# A minibinder on the strands and loops of a single-stranded DNA-binding protein

The binder covers a patch of β-strands, along with flexible stretches near both ends of the chain, on the single-stranded DNA-binding protein of an Acidimicrobiia bacterium. This surface mixes exposed hydrophobic side chains with charged ones. All structures and binding effects here are computed predictions, and none has been measured.

Target sequence: MDRTSIPEDDLSFDDEDVNIVVLRGNVVAEPEIRHFDSGAVMIRYLTTVRVTVPKRRLDVIPVTLWDPPEDLMRRPGTSHDRIWVLGSVQRRFWPMASDDRRRSRIEVVANRIDIGAAGDFQLPFPAQ

Starting binder: NPIGVKELKSYLRQVFALAVKLSRAAGSDEFLKQYDEVAEANKGKSKKERRKELQKFTVDFVFEFIKKAVEAAQ

In silico complex, binder last:
Amino acid sequence: MDRTSIPEDDLSFDDEDVNIVVLRGNVVAEPEIRHFDSGAVMIRYLTTVRVTVPKRRLDVIPVTLWDPPEDLMRRPGTSHDRIWVLGSVQRRFWPMASDDRRRSRIEVVANRIDIGAAGDFQLPFPAQ
Amino acid sequence: NPIGVKELKSYLRQVFALAVKLSRAAGSDEFLKQYDEVAEANKGKSKKERRKELQKFTVDFVFEFIKKAVEAAQ
């Protein structure tokens, strides 16, 4: 048994704050894809999440995924597609402006994204 | 990448702990069983490559677990 990526003794949340989010919603517009000089790739979605209780509300949540997998790059999705997101809430800061105030917004930085109504995802493990 | 190595390790520890807790709340150690199977299947790879596969599996397990639970409730 090899759990070398994470210490086996520490299966508790107690020592650290927790910041995990799962979202399901719809893509608002064509996602933004950017390539950086470092070789990094970023894809960014605006995701609508509908709330119906206590009142109807539509939240638009920006979601960023770094270095997306090839399947997502090939078919990144379009407006109205379903989107599932696993990630964390982070505050994005703008580059330093000429004024005295920094600006920031909350976004989700994704670790995994699925596009489409029904993904047939199989866990990556050998036959038992 | 914009997330540092230490911050990424902290996040993945949180996801690992969540995977264990979700699996056990559903009455099984299925996550740990499958985790060990992935580790065994990748023992011929470098330590870094095996770690990446295990981290991907952990993320995927939590993601699929929650997705299935939500879809079953609908």

The binder has 74 residues and three helices. Helix 1 meets the target's N-terminal region and the strand around G87, helix 2 lies near the target's N-terminus, and helix 3 crosses the strands bearing the target's W84, L86, R112 and D114. Each design is made from and compared with the reference, the best design so far. All changes are to the binder.

## 1. V62I/F63D

V62I/F63D is predicted to be very harmful to binding. In helix 3, V62 only grazes the target's L86, while F63 rests on its W84, V85, L86, R112 and D114. The variant has no reliable pose. Putting a carboxylate on hydrophobic surface near D114 is the likely problem, though the changes are not separated.

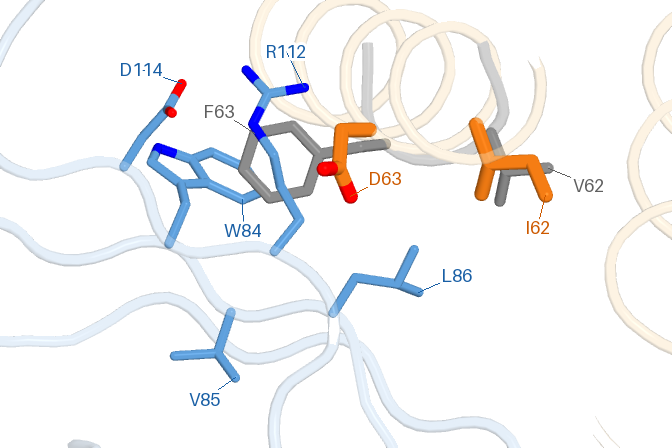
V62I/F63D laid onto the reference pose, with old side chains gray, new ones orange and the target's W84, V85, L86, R112 and D114 blue. Only one of the repeated predictions is pictured each time, with dashes for its possible hydrogen bonds; the text follows the consensus of the predictions, so the two can differ.

## 2. F63Y

With F63Y, the binder is expected to bind far less avidly. Tyrosine keeps the ring that lies across the target's W84 and L86, yet the model cannot place the binder with certainty. The site may have little room for an added hydroxyl.

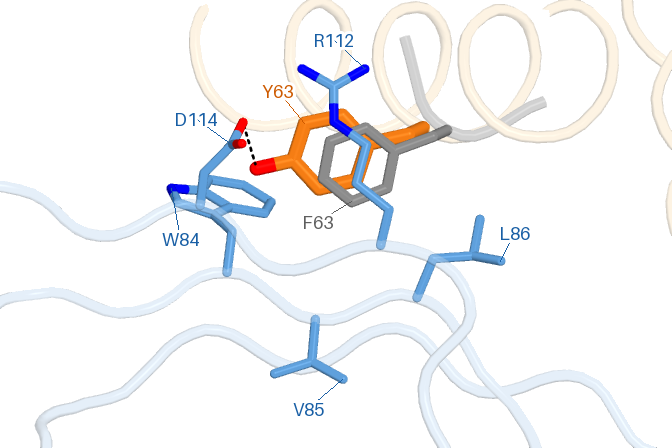
F63Y with the target's W84, V85, L86, R112 and D114.

## 3. F16W/L18R

For F16W/L18R, computed binding falls sharply. In the reference, helix 1 sets F16 against the target's I6 and L11, and L18 against its I20. No dependable pose remains, and either the larger ring or the new charge could be responsible.

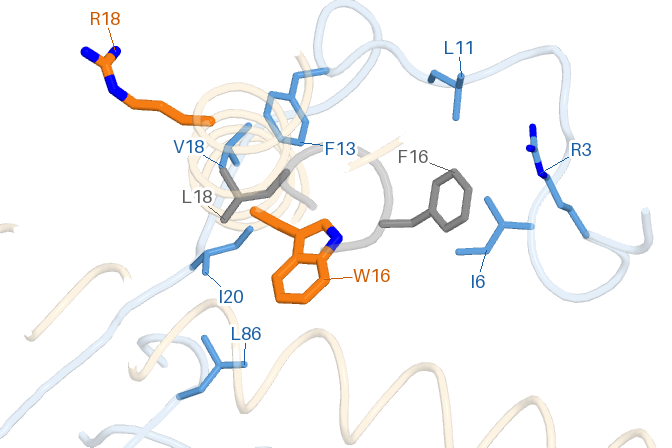
F16W/L18R laid onto the reference pose, near the target's I6, L11, F13 and I20.

## 4. K67L

The modelled verdict on K67L is reduced binding. K67, in helix 3, lays its chain on the target's W84 and forms a salt bridge with D114. Leucine cannot supply that charge, which may be why the variant finds no settled position.

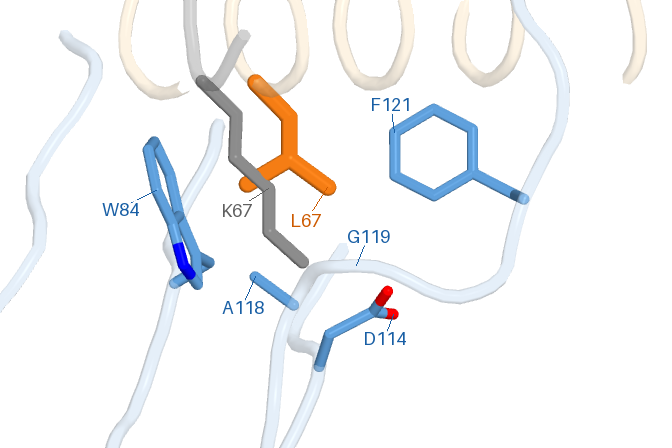
K67L with the target's W84, D114 and F121.

## 5. L18R

L18R alone is predicted to do great damage to binding, and its pose is unresolved. It is therefore enough to account for design 3, leaving F16W unjudged. The target's I20 presumably needs a nonpolar partner here.

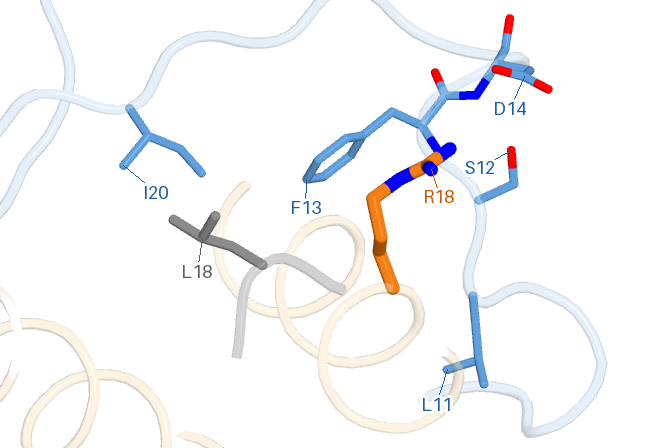
L18R laid onto the reference pose, near the target's L11, F13 and I20.

## 6. F61W

With F61W, the binder is expected to bind more avidly. F61, in helix 3, hardly reaches the target's L123, whereas the larger tryptophan packs against it. The binder's K68 also gains contact with the target's F125, suggesting better coverage of the C-terminal tail. This design becomes the reference.

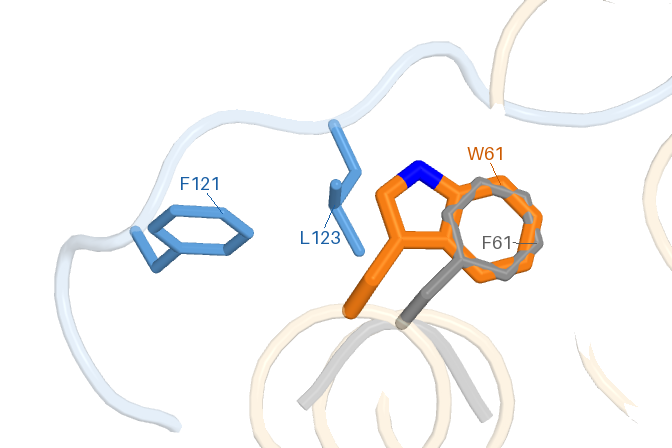
F61W with the target's F121 and L123.

## 7. A72M

With A72M, computed binding stays about level. Neither side chain, near the end of helix 3, holds a steady target contact. Elsewhere, the binder's N1 gains a backbone hydrogen bond to the target's W66, and its E30 meets P126, without evident benefit. The change is not kept.

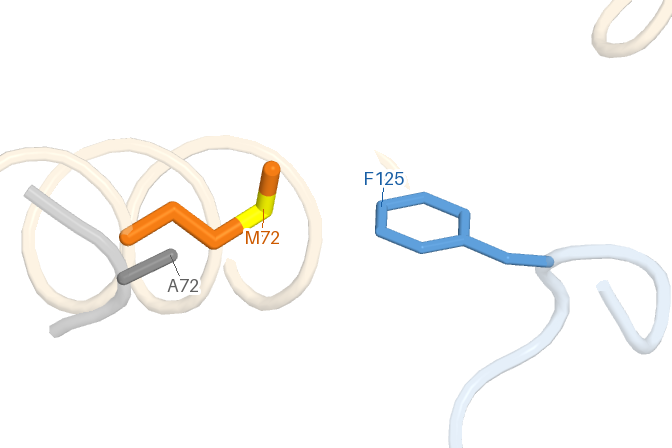
A72M with the target's F125.

## 8. Q34N

The modelled verdict on Q34N is improved binding. In helix 2, Q34 only brushes the target's P124, while the shorter asparagine packs on F125. That may seat the tail better, although the binder's K68 loses F125 and its E64 loses a salt bridge to the target's R112. The reference now carries Q34N/F61W.

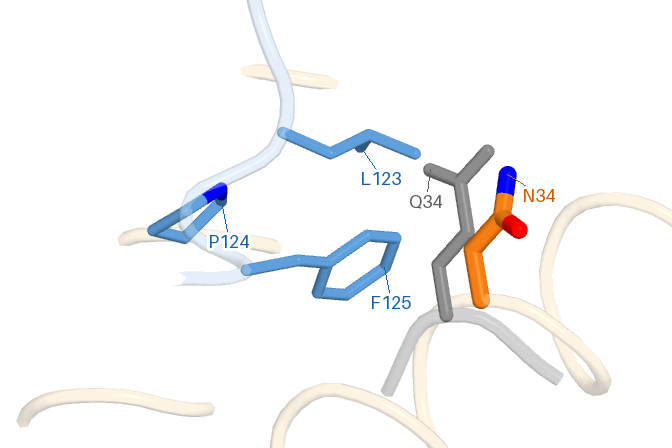
Q34N with the target's L123, P124 and F125.

## 9. A17V

A17V is predicted to harm binding. A17, in helix 1, sits against the target's L11 and F13, and valine adds S12. The binder's E64 regains its salt bridge to the target's R112, while V59 loses contact with that residue. These contacts do not clearly explain the decline.

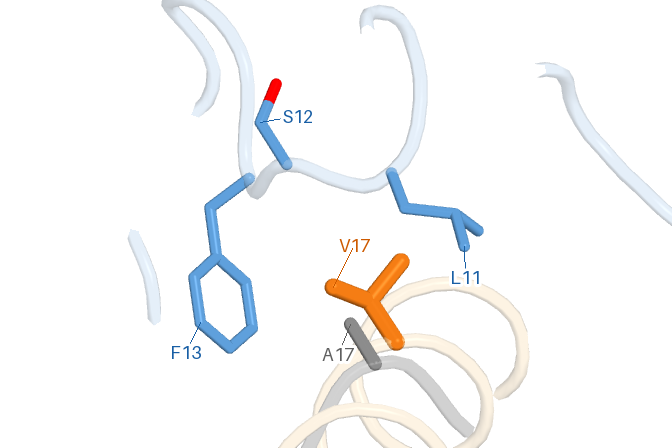
A17V with the target's L11, S12 and F13.

## 10. Y11F/L32Y

With Y11F/L32Y, the binder is expected to bind more avidly. In helix 1, F11 gives up tyrosine's hydrogen bond to the backbone of the target's G87 and trades I20 for L86, still covering G87, S88 and N111. In helix 2, L32 scarcely meets the target's R3, whereas Y32 packs on I6.

The pose shifts, bringing the binder's Y35 onto the target's S5 and I6, and R51 onto P7, while I3, V20 and V59 lose contacts. A better hold on the N-terminal loop may contribute, but neither change can be credited alone. Both join the reference.

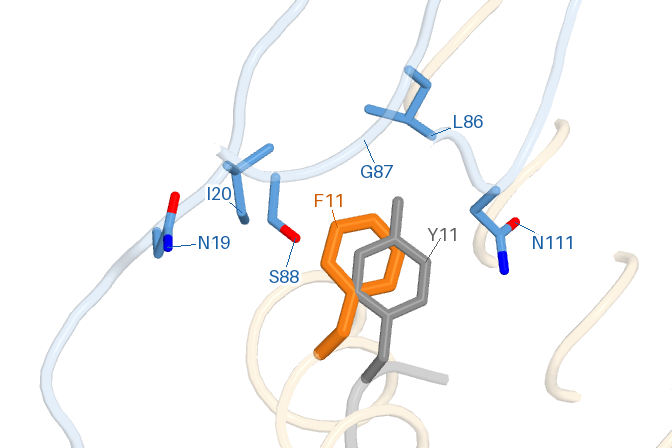
Y11F with the target's I20, L86, G87, S88 and N111.

## 11. K67N

With K67N, computed binding drops steeply. Asparagine still touches the target's W84 but loses the salt bridge to D114, and relief from the like charge of R112 does not compensate. The binder's F63 also loses the target's V85, and Q74 its hydrogen bond to R24. Together with K67L, this suggests that the positive charge matters.

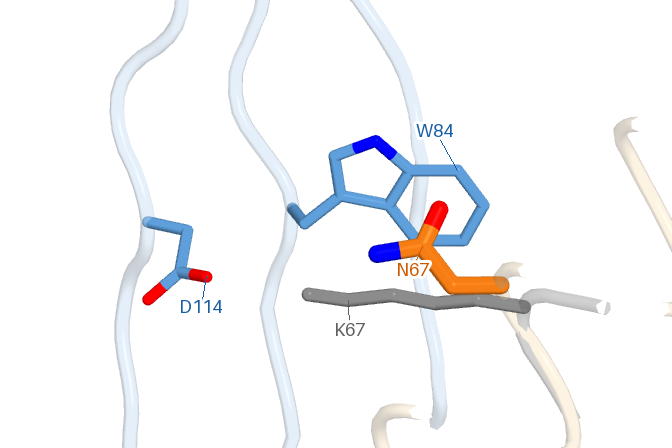
K67N with the target's W84 and D114.

## 12. S10Y

The modelled verdict on S10Y is reduced binding. Tyrosine at this helix 1 position makes only the faint contact with the target's E16 that serine does. The binder's F11 loses the target's L86 and Q74 loses R24, so the bulk may unsettle the fit.

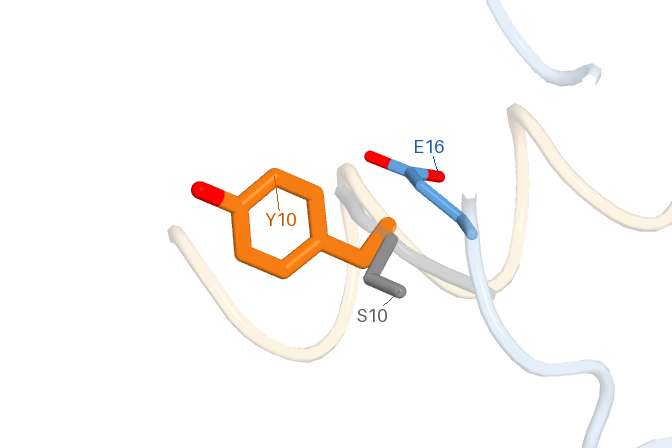
S10Y with the target's E16.

## 13. A17I/F63Y

A17I/F63Y is predicted to be very harmful to binding. I17 extends alanine's contact with the target's F13 to D10, L11 and S12. Y63 hydrogen bonds to the target's D114 but leaves V85, and the binder's F11 loses L86. Given design 2, tyrosine is the likelier cause, despite its new hydrogen bond.

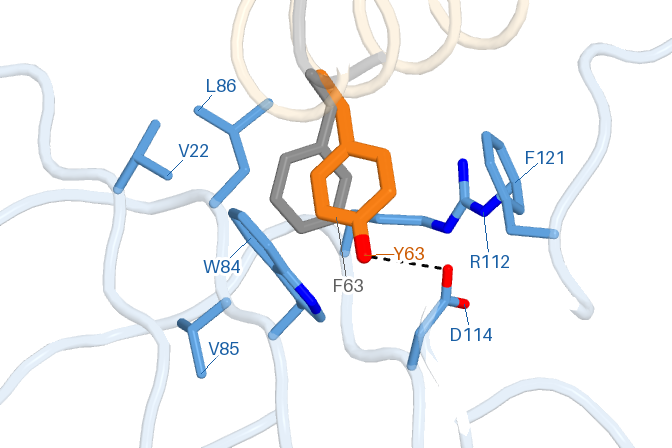
F63Y with the target's W84, V85, L86, R112 and D114.

## 14. A17V

With A17V on the present reference, the binder is expected to bind much as before. Valine reaches the target's L11 and S12 as well as F13. The binder's R13 gains a salt bridge to D10 and Q14 a hydrogen bond to the D17 backbone, while Q74 loses R24. Valine's effect seems to depend on its background, but it helps in neither, and A17 stays.

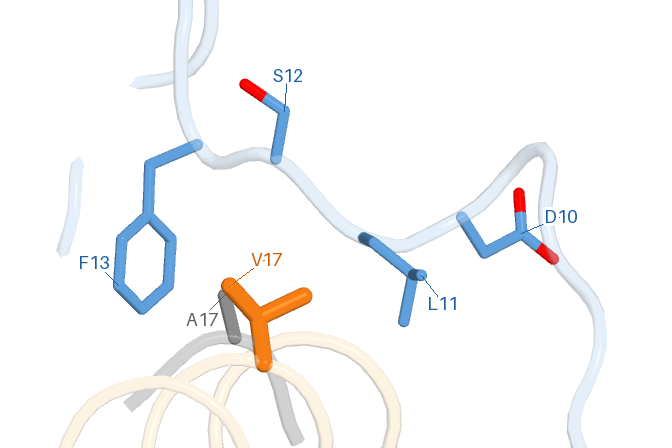
A17V with the target's D10, L11, S12 and F13.

## 15. F16R/N34Q

With F16R/N34Q, computed binding stays roughly level. R16 gives up phenylalanine's packing on the target's I6 but forms a salt bridge with D10, while the binder's F31 picks up I6. N34 has no steady contact in this reference, and the restored glutamine reaches the target's F125. Gains and losses may cancel, and neither change is kept.

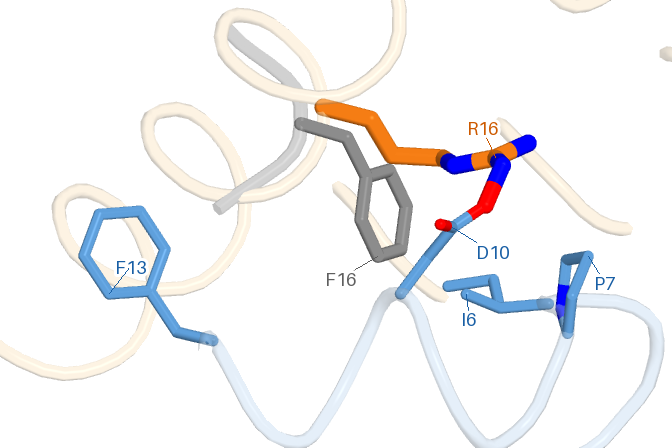
F16R with the target's I6, P7, D10 and F13.

## 16. S10H/F63V

The modelled verdict on S10H/F63V is greatly reduced binding. H10 packs on the target's E16, but V63 retains only L86 from the broad patch under phenylalanine. The pose shifts, and the binder loses contacts with the target's S5, P7 and R24. Valine is probably too small, though histidine may contribute.

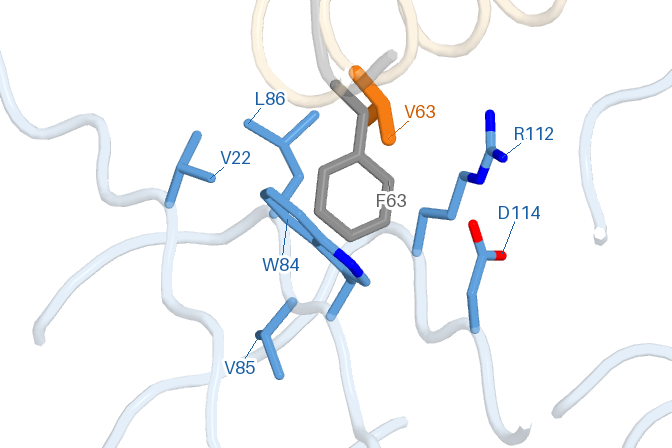
F63V with the target's W84, V85, L86, R112 and D114.

## 17. F57H/I66R

F57H/I66R is predicted to damage binding severely, and no trustworthy pose emerges. Both positions lie in helix 3, where I66 packs on the target's V22 and F57 has no steady target contact. Arginine would suit V22 poorly, while losing F57 might disturb the binder's own fold.

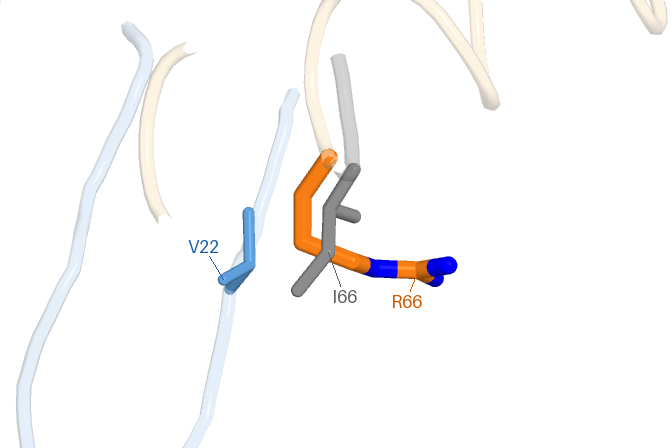
I66R with the target's V22.

## 18. A17M/D36I

With A17M/D36I, the binder is expected to bind about as before. M17 loses alanine's contact with the target's F13, and I36, in helix 2, loses aspartate's slight touch on S5. The pose shifts, taking the binder's F16 and Y35 off the target's I6. The small net effect suggests that this edge is adaptable. The reference stands.

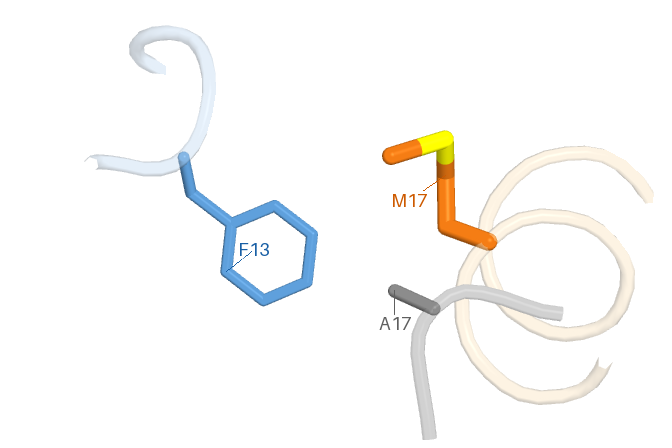
A17M with the target's F13.

## 19. F57A/I66Q

With F57A/I66Q, computed binding falls far below the reference. Q66 still touches the target's V22, now with a polar side chain, and A57 makes no steady contact. The binder also loses packing on the target's L86, S5 and P7. As in design 17, a poor partner for V22 cannot be distinguished from a weakened binder fold.

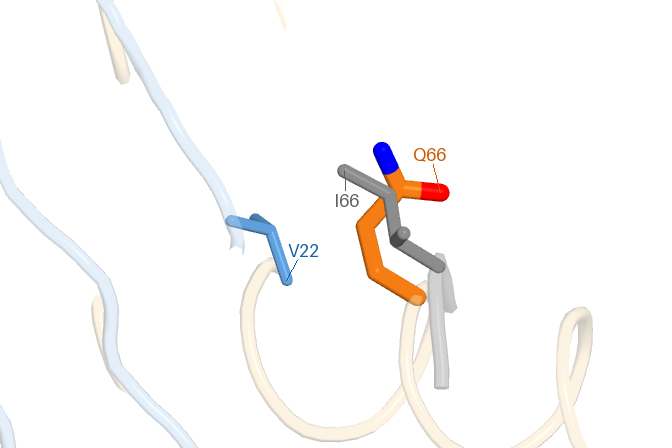
I66Q with the target's V22.

## What the target wants

The best overall is design 10, which carries Y11F/L32Y/Q34N/F61W and is predicted to bind far better than the start.

Final binder: NPIGVKELKSFLRQVFALAVKLSRAAGSDEFYKNYDEVAEANKGKSKKERRKELQKFTVDWVFEFIKKAVEAAQ

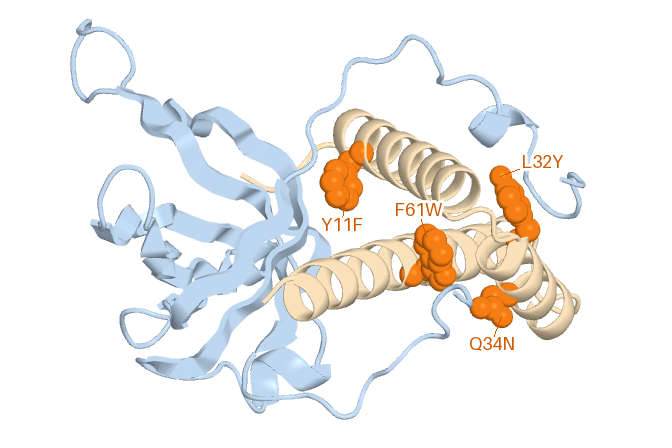
The final complex, with the target pale blue, the binder pale orange and the side chains that differ from the start as orange spheres.

The predictions favor a hydrophobic center on the target's strands. Binder position 63 needs phenylalanine over W84, V85 and L86, and every design with tyrosine, valine or aspartate there fares much worse. Position 67 favors lysine, which both covers W84 and pairs with D114. Position 18 wants a nonpolar side chain against the target's I20, and arginine is best avoided. Isoleucine at 66, facing V22, and phenylalanine at 57 are worth keeping, although they are only tested together.

Around that center, the predictions favor F11 on the target's L86 and G87 paired with Y32 on its I6. They also favor W61 and N34, although their contacts with the target's tail do not persist in the final pose. Larger side chains at 10, 17 and 72 bring no predicted gain, and an added contact or hydrogen bond is no reason to disturb the central packing.